# Fitting a nanobody to the regulatory protein btr

How does a binder cover a surface where charged side chains sit beside oily ones? Burying nonpolar groups is generally favorable, while taking a charge out of water carries a cost that a partner must repay. This is the problem posed by a site of helices, strands and loops on btr, a transcriptional regulatory protein from Streptomycetaceae.

Target sequence: MDARKFTERIAYRIRQDEHDLQGVTVLRGEHVYNCAETDRNVYFVKSGQVKTVMVTASGKRCLLDLYLPGHIFGELCLTSTRRTDTAVAMTDTELVRISHRRLLRILDREGLLENFTAHLTDRLAEQQRIIADLVTMESEMRLAARLLQLSHRFGQRCDRGMVISARLTQEELAEMVGTTRSRVGYFLKSFREAGLLESSRGSIIINQPNLASYVGERLALSGGLV

Starting nanobody: QVQLVESGGGLVQAGGSLRLSCAASGSISGIAISGWYRQAPGKERELVAAIGTSDDITYYADSVKGRFTISRDNAKNTVYLQMNSLKPEDTAVYYCAAFELRLLKLYWGQGTQVTVSS

Predicted starting complex, target first:
């Protein structure tokens, strides 16, 4: 099963049913839902950008994932009544709210249950990779790995490489990687000097083959788990 | 697992041409980028050319632009590097590489020698 096929097919169907579904507007910085809330809805991004985060007991923030137009998020509500994360609008965002029961009916009616299962297992494998990197890599290498994945997931081709279309600050990159904003700034400069990426007007442009070689050699030396 | 098998290397005079092939087998459905790297004696391995699996967008090192062409045959799961106007500086071991970018897996072939005599 191809997880891209799920994303495309569910987006198409949700757009077809939009007038029968509840629209939600969330302004930049506002929360779609909060940790510990009872919220059994899935959300589809029509426009804008959403991040999911956790805040530790010490007050540190961990950026868990990003969602751009065409993506759904919040699917843990299928098996859990309480949120374990917080969803925050990163820009002015338009969403479609879909009850967990409505989502299950759509998946069944459209024959998408196997595609959805593949989507979930792909997401699981990606999270396992991130966990492995947290244990086996230093923060510079973790940043390189996450930038490569972002360019694959959210990249748009331009003349000079893959532009990461998701708008992320250096602080948000630090929260994703588990390091400080100042170290991210230093690492990005080092990567730029090595020809792995370029910066242009607040965007990061990834040289995917070079960055993939940089990251992949490290992974090959560590024994190729996962 | 992904296995990559290179062929087409050899000895050629300056100005000549060679065509390298890289056949991929195994669990190839997740490969996002395929490409060629080379390593000359005493030098670091460098990117030569790469091609996207689904979009066919290409990347070339400046040293080979206009002389080398990368292409792929999806039916055969094979990537080609057409090398024209070869120079002695192109002498190196050429490695096929495949990148699975979702899980950050990088696969290499065993390499094929290209030698360009003057």
């Amino acid at each position: 099963m191809d997880a891209r096929k799920f994303t495309e097919r569910i987006a198409y169907r949700i757009r077809q049913d939009e007038h029968d579904l509840q629209g939600v507007t969330v302004l930049r910085g506002e929360h779609v839902y909060n940790c510990a809330e009872t919220d059994r809805n899935v959300y589809f991004v029509k426009s804008g950008q959403v991040k999911t985060v956790m805040v530790t007991a010490s007050g540190k923030r961990c950026l868990l994932d990003l969602y751009l137009p065409g993506h759904i998020f919040g699917e843990l509500c299928l098996t859990s009544t309480r949120r374990t994360d917080t969803a925050v609008a990163m820009t002015d965002t338009e969403l479609v709210r879909i009850s967990h029961r409505r989502l299950l009916r759509i998946l069944d009616r459209e024959g998408l249950l196997e595609n959805f299962t593949a989507h979930l297992t792909d997401r699981l494998a990606e999270q396992q990779r991130i966990i492995a990197d947290l244990v086996t890599m230093e923060s510079e290498m973790r940043l390189a790995a996450r930038l490569l994945q972002l360019s694959h997931r959210f990249g748009q081709r331009c003349d000079r490489g893959m532009v990461i279309s998701a708008r992320l600050t250096q602080e948000e990159l630090a929260e994703m990687v588990g390091t400080t904003r100042s170290r991210v700034g230093y690492f990005l400069k080092s990567f730029r000097e090595a020809g792995l990426l370029e910066s242009s007007r607040g965007s990061i442009i990834i040289n995917q083959p070079n960055l993939a070689s940089y990251v992949g050699e490290r992974l090959a030396l560590s024994g190729g788990l996962v | 697992q992904v296995q990559l098998v290179e062929s087409g290397g050899g000895l050629v005079q300056a100005g000549g041409s060679l065509r390298l092939s890289c056949a991929a087998s195994g669990s190839i459905s997740g490969i996002a980028i395929s490409g060629w790297y080379r390593q000359a004696p005493g030098k670091e391995r460098e990117l030569v050319a790469a091609i996207g699996t689904s979009d066919d967008i290409t990347y070339y090192a400046d040293s080979v632009k206009g002389r080398f062409t990368i292409s792929r045959d999806n039916a055969k799961n094979t990537v080609y590097l057409q090398m024209n106007s070869l120079k002695p500086e192109d002498t190196a071991v050429y490695y096929c590489a495949a990148f699975e970018l979702r899980l950050l897996k990088l696969y290499w072939g065993q390499g094929t020698q290209v030698t360009v005599s003057s």

All structures and binding outcomes here come from computation, with nothing measured in the laboratory. Numbering runs sequentially along each chain rather than following an antibody scheme. Each variant is built on and compared with the template, the best design so far.

## 1. Gly52Asp

Gly52, in the binder's CDR2 loop, makes no steady contact with the target. Does the Gly52Asp variant hold on more tightly?

Result: Seemingly yes. The predicted grip tightens, and this variant becomes the template.

Asp52 forms a salt bridge with the target's Arg157, so the likely benefit is a complementary charge where there was no side chain. Contacts also change in CDR3, where the binder's Leu104 gains the target's Val215 and Leu219.

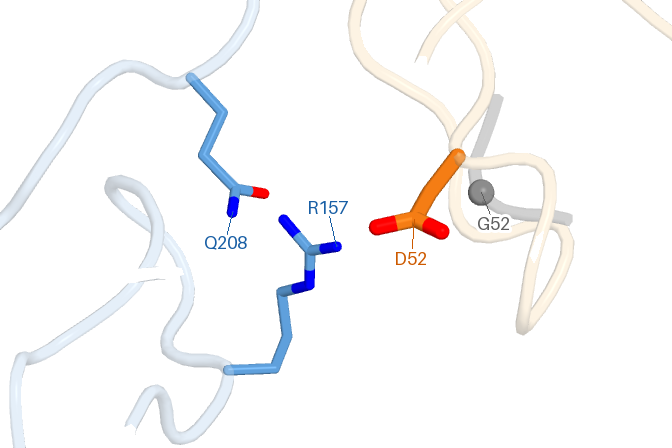
Gly52Asp near the target's Arg157 and Gln208, with the old residue in gray, the new one in orange and target residues in blue. Only one of the repeated predictions is pictured each time, with dashes for its possible hydrogen bonds; some don't hold up in repeat predictions, and the text doesn't count them.

## 2. Leu104Asp

The binder's Leu104, in CDR3, rests against the target's Arg129, Ala145, Val215 and Leu219. Does Leu104Asp make this binder stickier?

Result: No, it is predicted to be far less sticky, and Leu104 stays.

No reliable pose emerges, so the new contacts are unknown. Despite the nearby arginine, the surroundings are largely nonpolar, and burying a carboxylate there is probably costly.

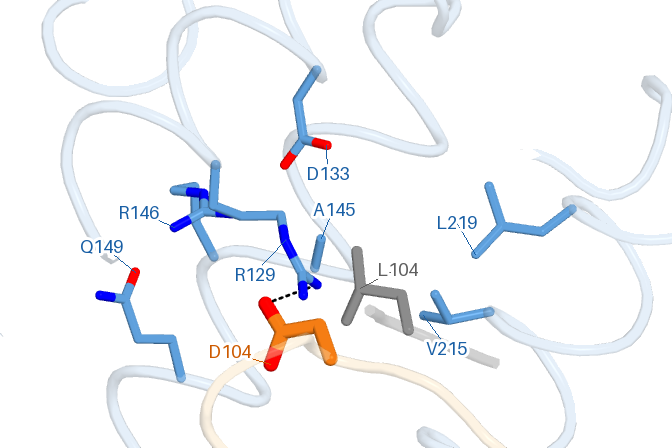
Leu104Asp with target residues including Arg129, Ala145, Val215 and Leu219.

## 3. Leu104Ile

Isoleucine branches closer to the backbone than the leucine that touches the target's Arg129, Ala145, Val215 and Leu219. Is Leu104Ile likely to make the binder stickier?

Result: Yes, likely stickier, and Ile104 enters the template.

It keeps the target's Arg129 and Ala145 and trades Val215 and Leu219 for Leu148. The binder's framework Arg45 also comes against the target's Glu217. Remaining nonpolar plausibly suits this patch, though the contacts do not show why isoleucine comes out ahead.

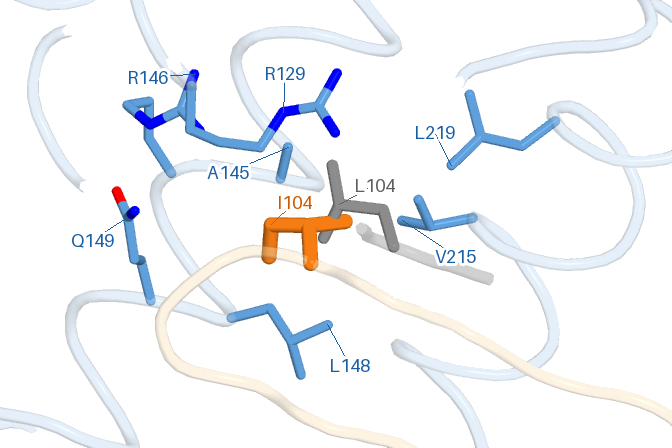
Leu104Ile among target residues including Arg129, Ala145, Leu148, Val215 and Leu219.

## 4. Ser54Asp

Ser54, in the binder's CDR2, has no lasting target contact. If Ser54Asp were the only difference from the template, would binding remain the same?

Result: No, predicted binding falls sharply, and Ser54 stays.

Asp54 forms a salt bridge with the target's Arg4, while the binder's Trp108 loses contact with the target's Ser213. These changes do not explain so large a drop, but they show that a new salt bridge is no guarantee of improvement.

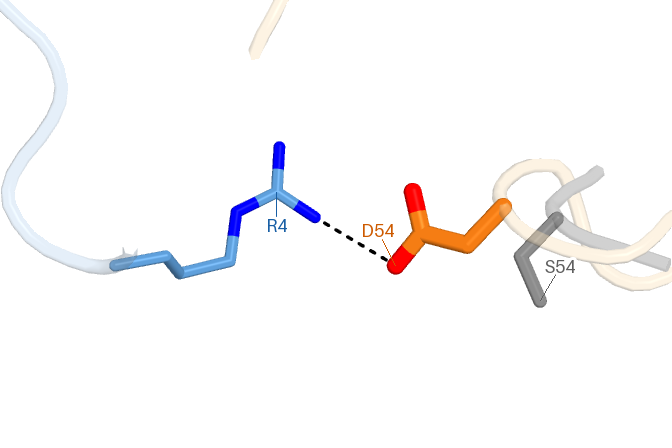
Ser54Asp with the target's Arg4.

## 5. Asp55Asn, Tyr59Arg and Leu106Ile

In the binder's CDR2, Asp55 forms a salt bridge with the target's Arg157, while Tyr59 hydrogen-bonds to that arginine and leans on the target's Pro209. In CDR3, Leu106 covers the target's Val215 and Gly216. Does a variant with Asp55Asn, Tyr59Arg and Leu106Ile hold on more tightly?

Result: Seemingly not. Its modelled grip loosens greatly, and the template is unchanged.

Asn55 has no steady partner. Arg59 stays on the target's Pro209 but hydrogen-bonds to the backbone of Arg160 instead of to Arg157, and Ile106 keeps only the target's Gly216. Weaker engagement of Arg157 is a plausible cause, but no single substitution can be blamed.

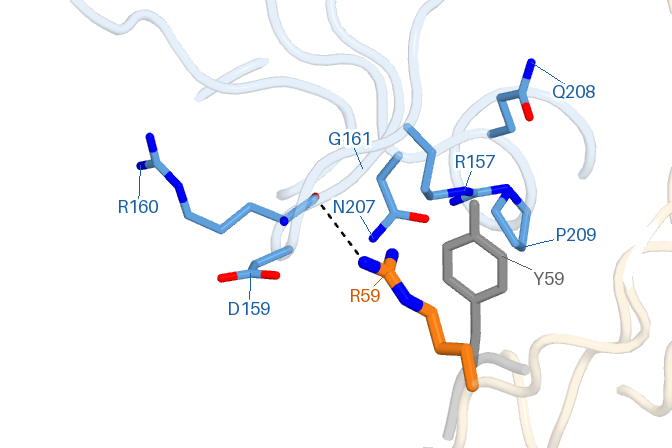
Tyr59Arg with target residues including Arg157, Arg160 and Pro209.

## 6. Leu103Ile, Ile104Leu and Leu106Phe

Along the binder's CDR3, Leu103 touches the target's Ala125 and Glu126; Ile104 touches Arg129, Ala145 and Leu148; and Leu106 touches Val215 and Gly216. Do Leu103Ile, Ile104Leu and Leu106Phe together make this binder stickier?

Result: No, it is computed to be much less sticky, and none is kept.

Ile103 loses leucine's packing and shows just a backbone hydrogen bond to the target's Arg129. Leu104 meets the target's Arg129, Val215 and Leu219, and Phe106 lies across Ala212, Ser213 and Gly216. The salt bridge from the binder's Arg45 to the target's Glu217 disappears. Shape may matter even among nonpolar residues, although the individual effects cannot be separated.

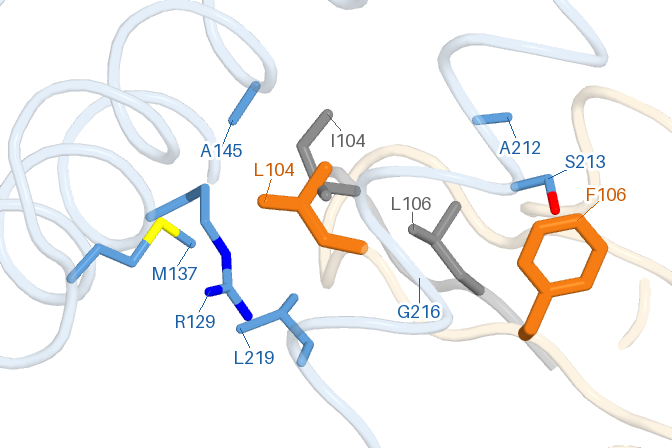
Ile104Leu and Leu106Phe with target residues including Arg129, Ala212, Ser213, Gly216 and Leu219.

## 7. Asp52Asn

The binder's Asp52 pairs with the target's Arg157, and asparagine has a similar shape without the charge. Is Asp52Asn likely to make the binder stickier?

Result: No, likely far less sticky, so Asp52 remains.

Asn52 only grazes the target's Arg157 and Gln208. The binder's framework also loses Tyr37's hydrogen bond to the backbone of the target's Pro209, and Arg45's salt bridge with the target's Glu217. Since aspartate outperforms both glycine and asparagine, its negative charge is probably what counts.

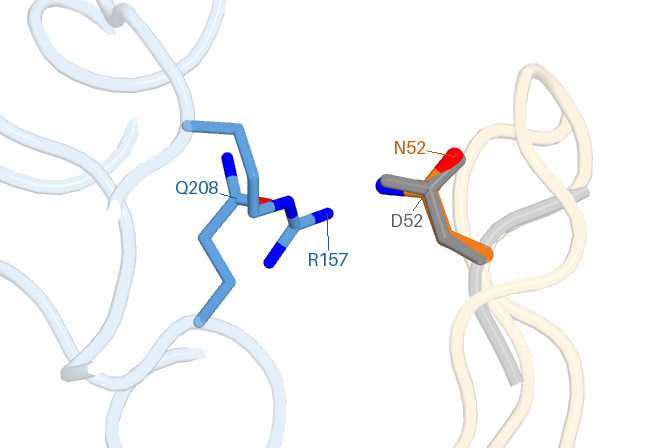
Asp52Asn beside the target's Arg157 and Gln208.

## 8. Leu103Ser

The binder's Leu103 lies against the target's Ala125 and Glu126. If Leu103Ser were the only difference from the template, would binding remain the same?

Result: No, computed binding decreases steeply, and Leu103 is retained.

Ser103 offers only a backbone hydrogen bond to the target's Arg129, and the neighboring Arg102 loses its bond to the backbone of the target's Asp122. Serine is probably too small to replace leucine's packing, which isoleucine also fails to reproduce in variant 6.

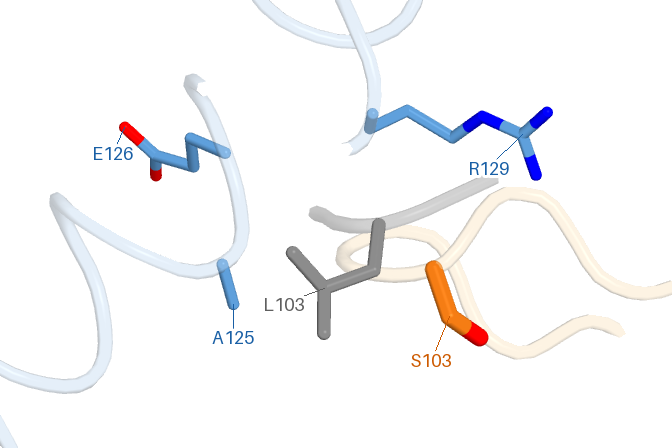
Leu103Ser with the target's Ala125, Glu126 and Arg129.

## 9. Ala32Glu

Ala32, in the binder's CDR1, just brushes the target's His152. Does the Ala32Glu variant hold on more tightly?

Result: Seemingly not. Its predicted grip loosens, and the substitution is dropped.

Despite its length, Glu32 makes no more than glancing contact with that histidine. Bringing a charge to the interface without a firm partner may account for the loss.

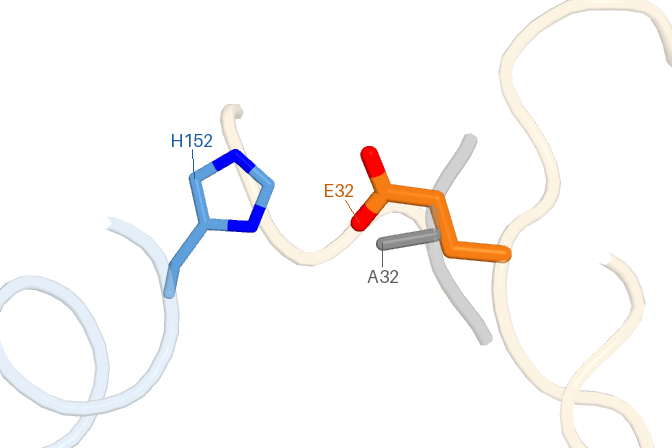
Ala32Glu near the target's His152.

## 10. Ala32Leu, Ile57Phe and Ile104Leu

The binder's Ala32 scarcely reaches the target's His152. Its Ile57, in CDR2, rests on the target's Arg157, and its Ile104 on Arg129, Ala145 and Leu148. Do Ala32Leu, Ile57Phe and Ile104Leu together make this binder stickier?

Result: Yes, it is predicted to be stickier, and all three enter the template.

The pose shifts. Leu32 settles against the target's His152, Phe57 spans Arg157 and Asp159, and Leu104 meets Ala145, Val215 and Leu219. The binder's Tyr37 loses its hydrogen bond and Arg45 its salt bridge. Broader packing by the larger side chains may outweigh those losses, but the credit belongs to the combination.

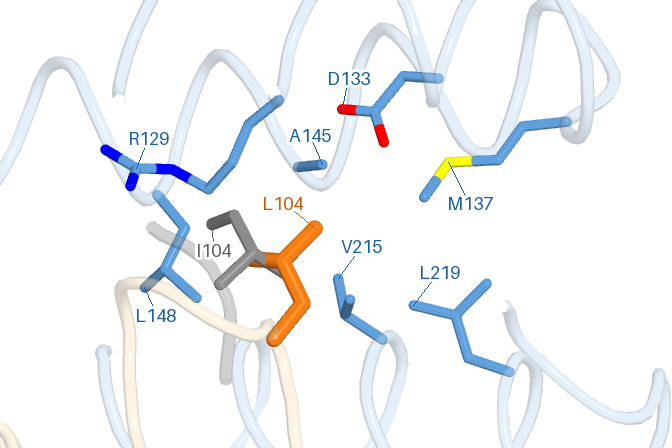
Ile104Leu among target residues including Arg129, Ala145, Leu148, Val215 and Leu219.

## 11. Tyr59Leu

The binder's Tyr59 now hydrogen-bonds to the target's Arg157 and contacts Gly161, Asn207 and Pro209. Is Tyr59Leu likely to make the binder stickier?

Result: No, likely less sticky, and Tyr59 stays.

Leu59 reaches only the target's Pro209, and the binder's Leu32, Leu47 and Leu104 also lose contacts. Tyrosine probably suits this spot because it combines a broad ring with a hydroxyl. Neither leucine nor the arginine in variant 5 keeps the bond to the target's Arg157.

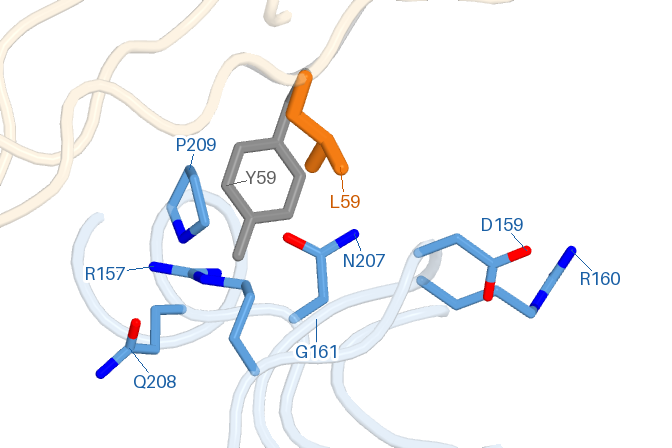
Tyr59Leu with target residues including Arg157, Gly161, Asn207 and Pro209.

## 12. Phe99Pro

Phe99, early in the binder's CDR3, presses against the target's Leu148 and Ala212. If Phe99Pro were the only difference from the template, would binding remain the same?

Result: No, predicted binding drops greatly, and Phe99 is kept.

The variant cannot be placed on the target with confidence. Proline removes the aromatic ring and restricts the backbone, so lost packing, a distorted loop or both could be responsible.

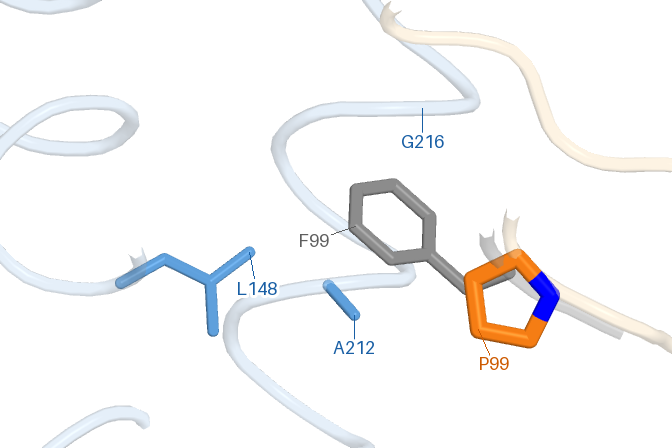
Phe99Pro laid onto the template's pose, with the target's Leu148, Ala212 and Gly216.

## 13. Leu101Phe

The binder's Leu101, also in CDR3, sits against the target's Leu148 and His152. Does the Leu101Phe variant hold on more tightly?

Result: Seemingly not. Its computed grip loosens, and Leu101 remains.

Phe101 keeps those partners and adds the target's Gln149, but the binder's Leu104 comes away from the target's Ala145. The larger ring may disturb how the rest of the loop sits.

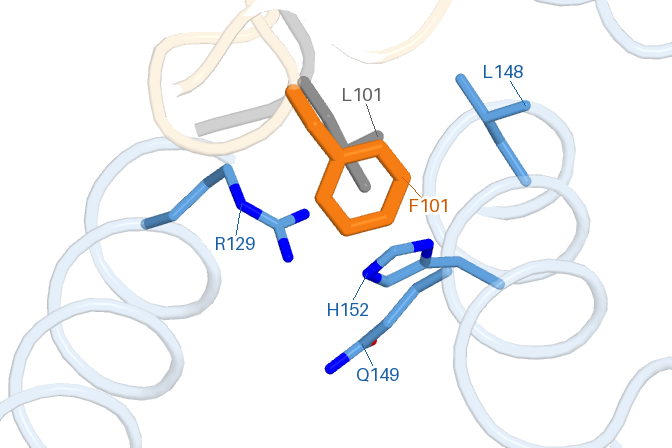
Leu101Phe with the target's Arg129, Leu148, Gln149 and His152.

## 14. Leu106Phe

In this template, the binder's Leu106 contacts only the target's Gly216. Does Leu106Phe alone make this binder stickier?

Result: No, it is predicted to be about equally sticky, and the template stands.

Phe106 spreads over the target's Ala212, Ser213 and Gly216, and the binder's Tyr37 gains a hydrogen bond to that serine. The binder's Leu104, however, loses the target's Ala145, so gains and losses may cancel.

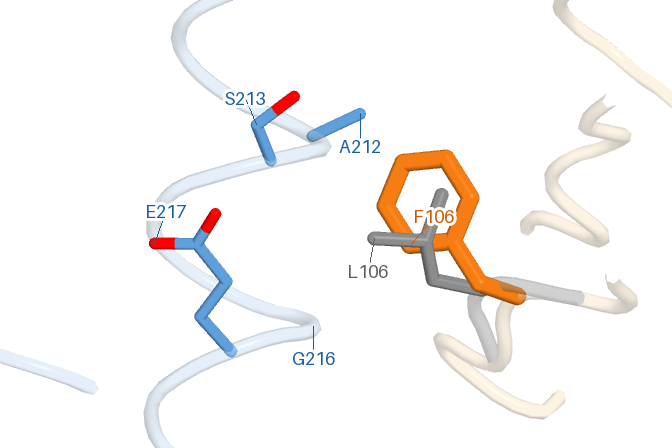
Leu106Phe with the target's Ala212, Ser213, Gly216 and Glu217.

## 15. Ser54Asp

The binder's Ser54 still lacks a steady partner, but the template has changed since variant 4. Is Ser54Asp likely to make this binder stickier?

Result: No, binding is likely about unchanged, and Ser54 stays.

Asp54 now skims the target's His152, with no bridge to Arg4. The same substitution is very costly in one template and neutral in another, suggesting that its effect depends on the pose and neighboring residues.

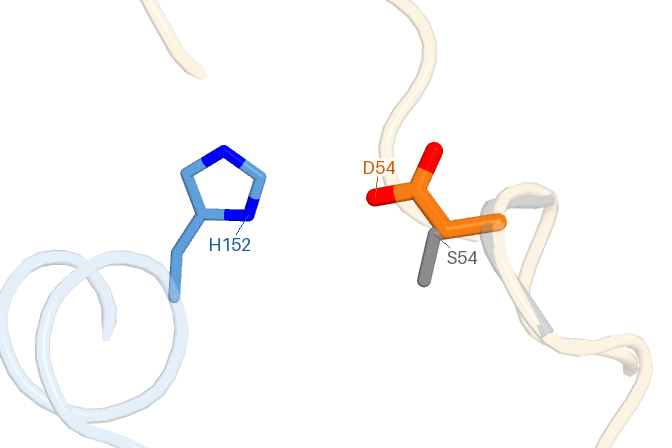
Ser54Asp near the target's His152.

## What this target wants from a binder

The best design is variant 10, which differs from the start by Ala32Leu, Gly52Asp and Ile57Phe, with position 104 back at leucine. Its predicted binding is far better than the starting nanobody's, and its interface is modelled with confidence.

Final sequence: QVQLVESGGGLVQAGGSLRLSCAASGSISGILISGWYRQAPGKERELVAAIDTSDDFTYYADSVKGRFTISRDNAKNTVYLQMNSLKPEDTAVYYCAAFELRLLKLYWGQGTQVTVSS

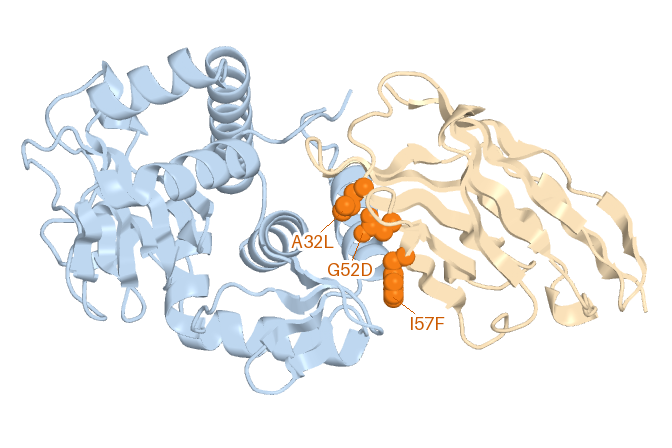
The whole final complex, with the target in pale blue, the binder in pale orange and side chains that differ from the start as orange spheres.

Around the target's Arg157, the predictions favor negative charge and aromatic rings from CDR2. The binder's Asp52 has the clearest support, alongside a salt bridge from Asp55 and a hydrogen bond from Tyr59. Phe57 covers that arginine and Leu32 covers the target's His152, though their benefit is seen only in a combined variant. The binder's Ile33, Leu47, Ala50 and Tyr59 gather around the target's Pro209.

Against the helices bearing the target's Ala145, Leu148, Val215 and Leu219, the predictions favor a nonpolar CDR3: phenylalanine at 99, leucine at 101, leucine or isoleucine at 104, and leucine or phenylalanine at 106. Leucine is also preferred at 103 where tested, although it is not among the final interface contacts.

The predictions weigh against neutralizing the binder's Asp52, placing acids at 32 or 104, shrinking Leu103 or Tyr59, enlarging Leu101, and putting proline at 99. Aspartate at 54 brings no predicted gain in either template. Overall, they favor added charge where it meets the target's Arg157, and well-fitted nonpolar side chains along the helices.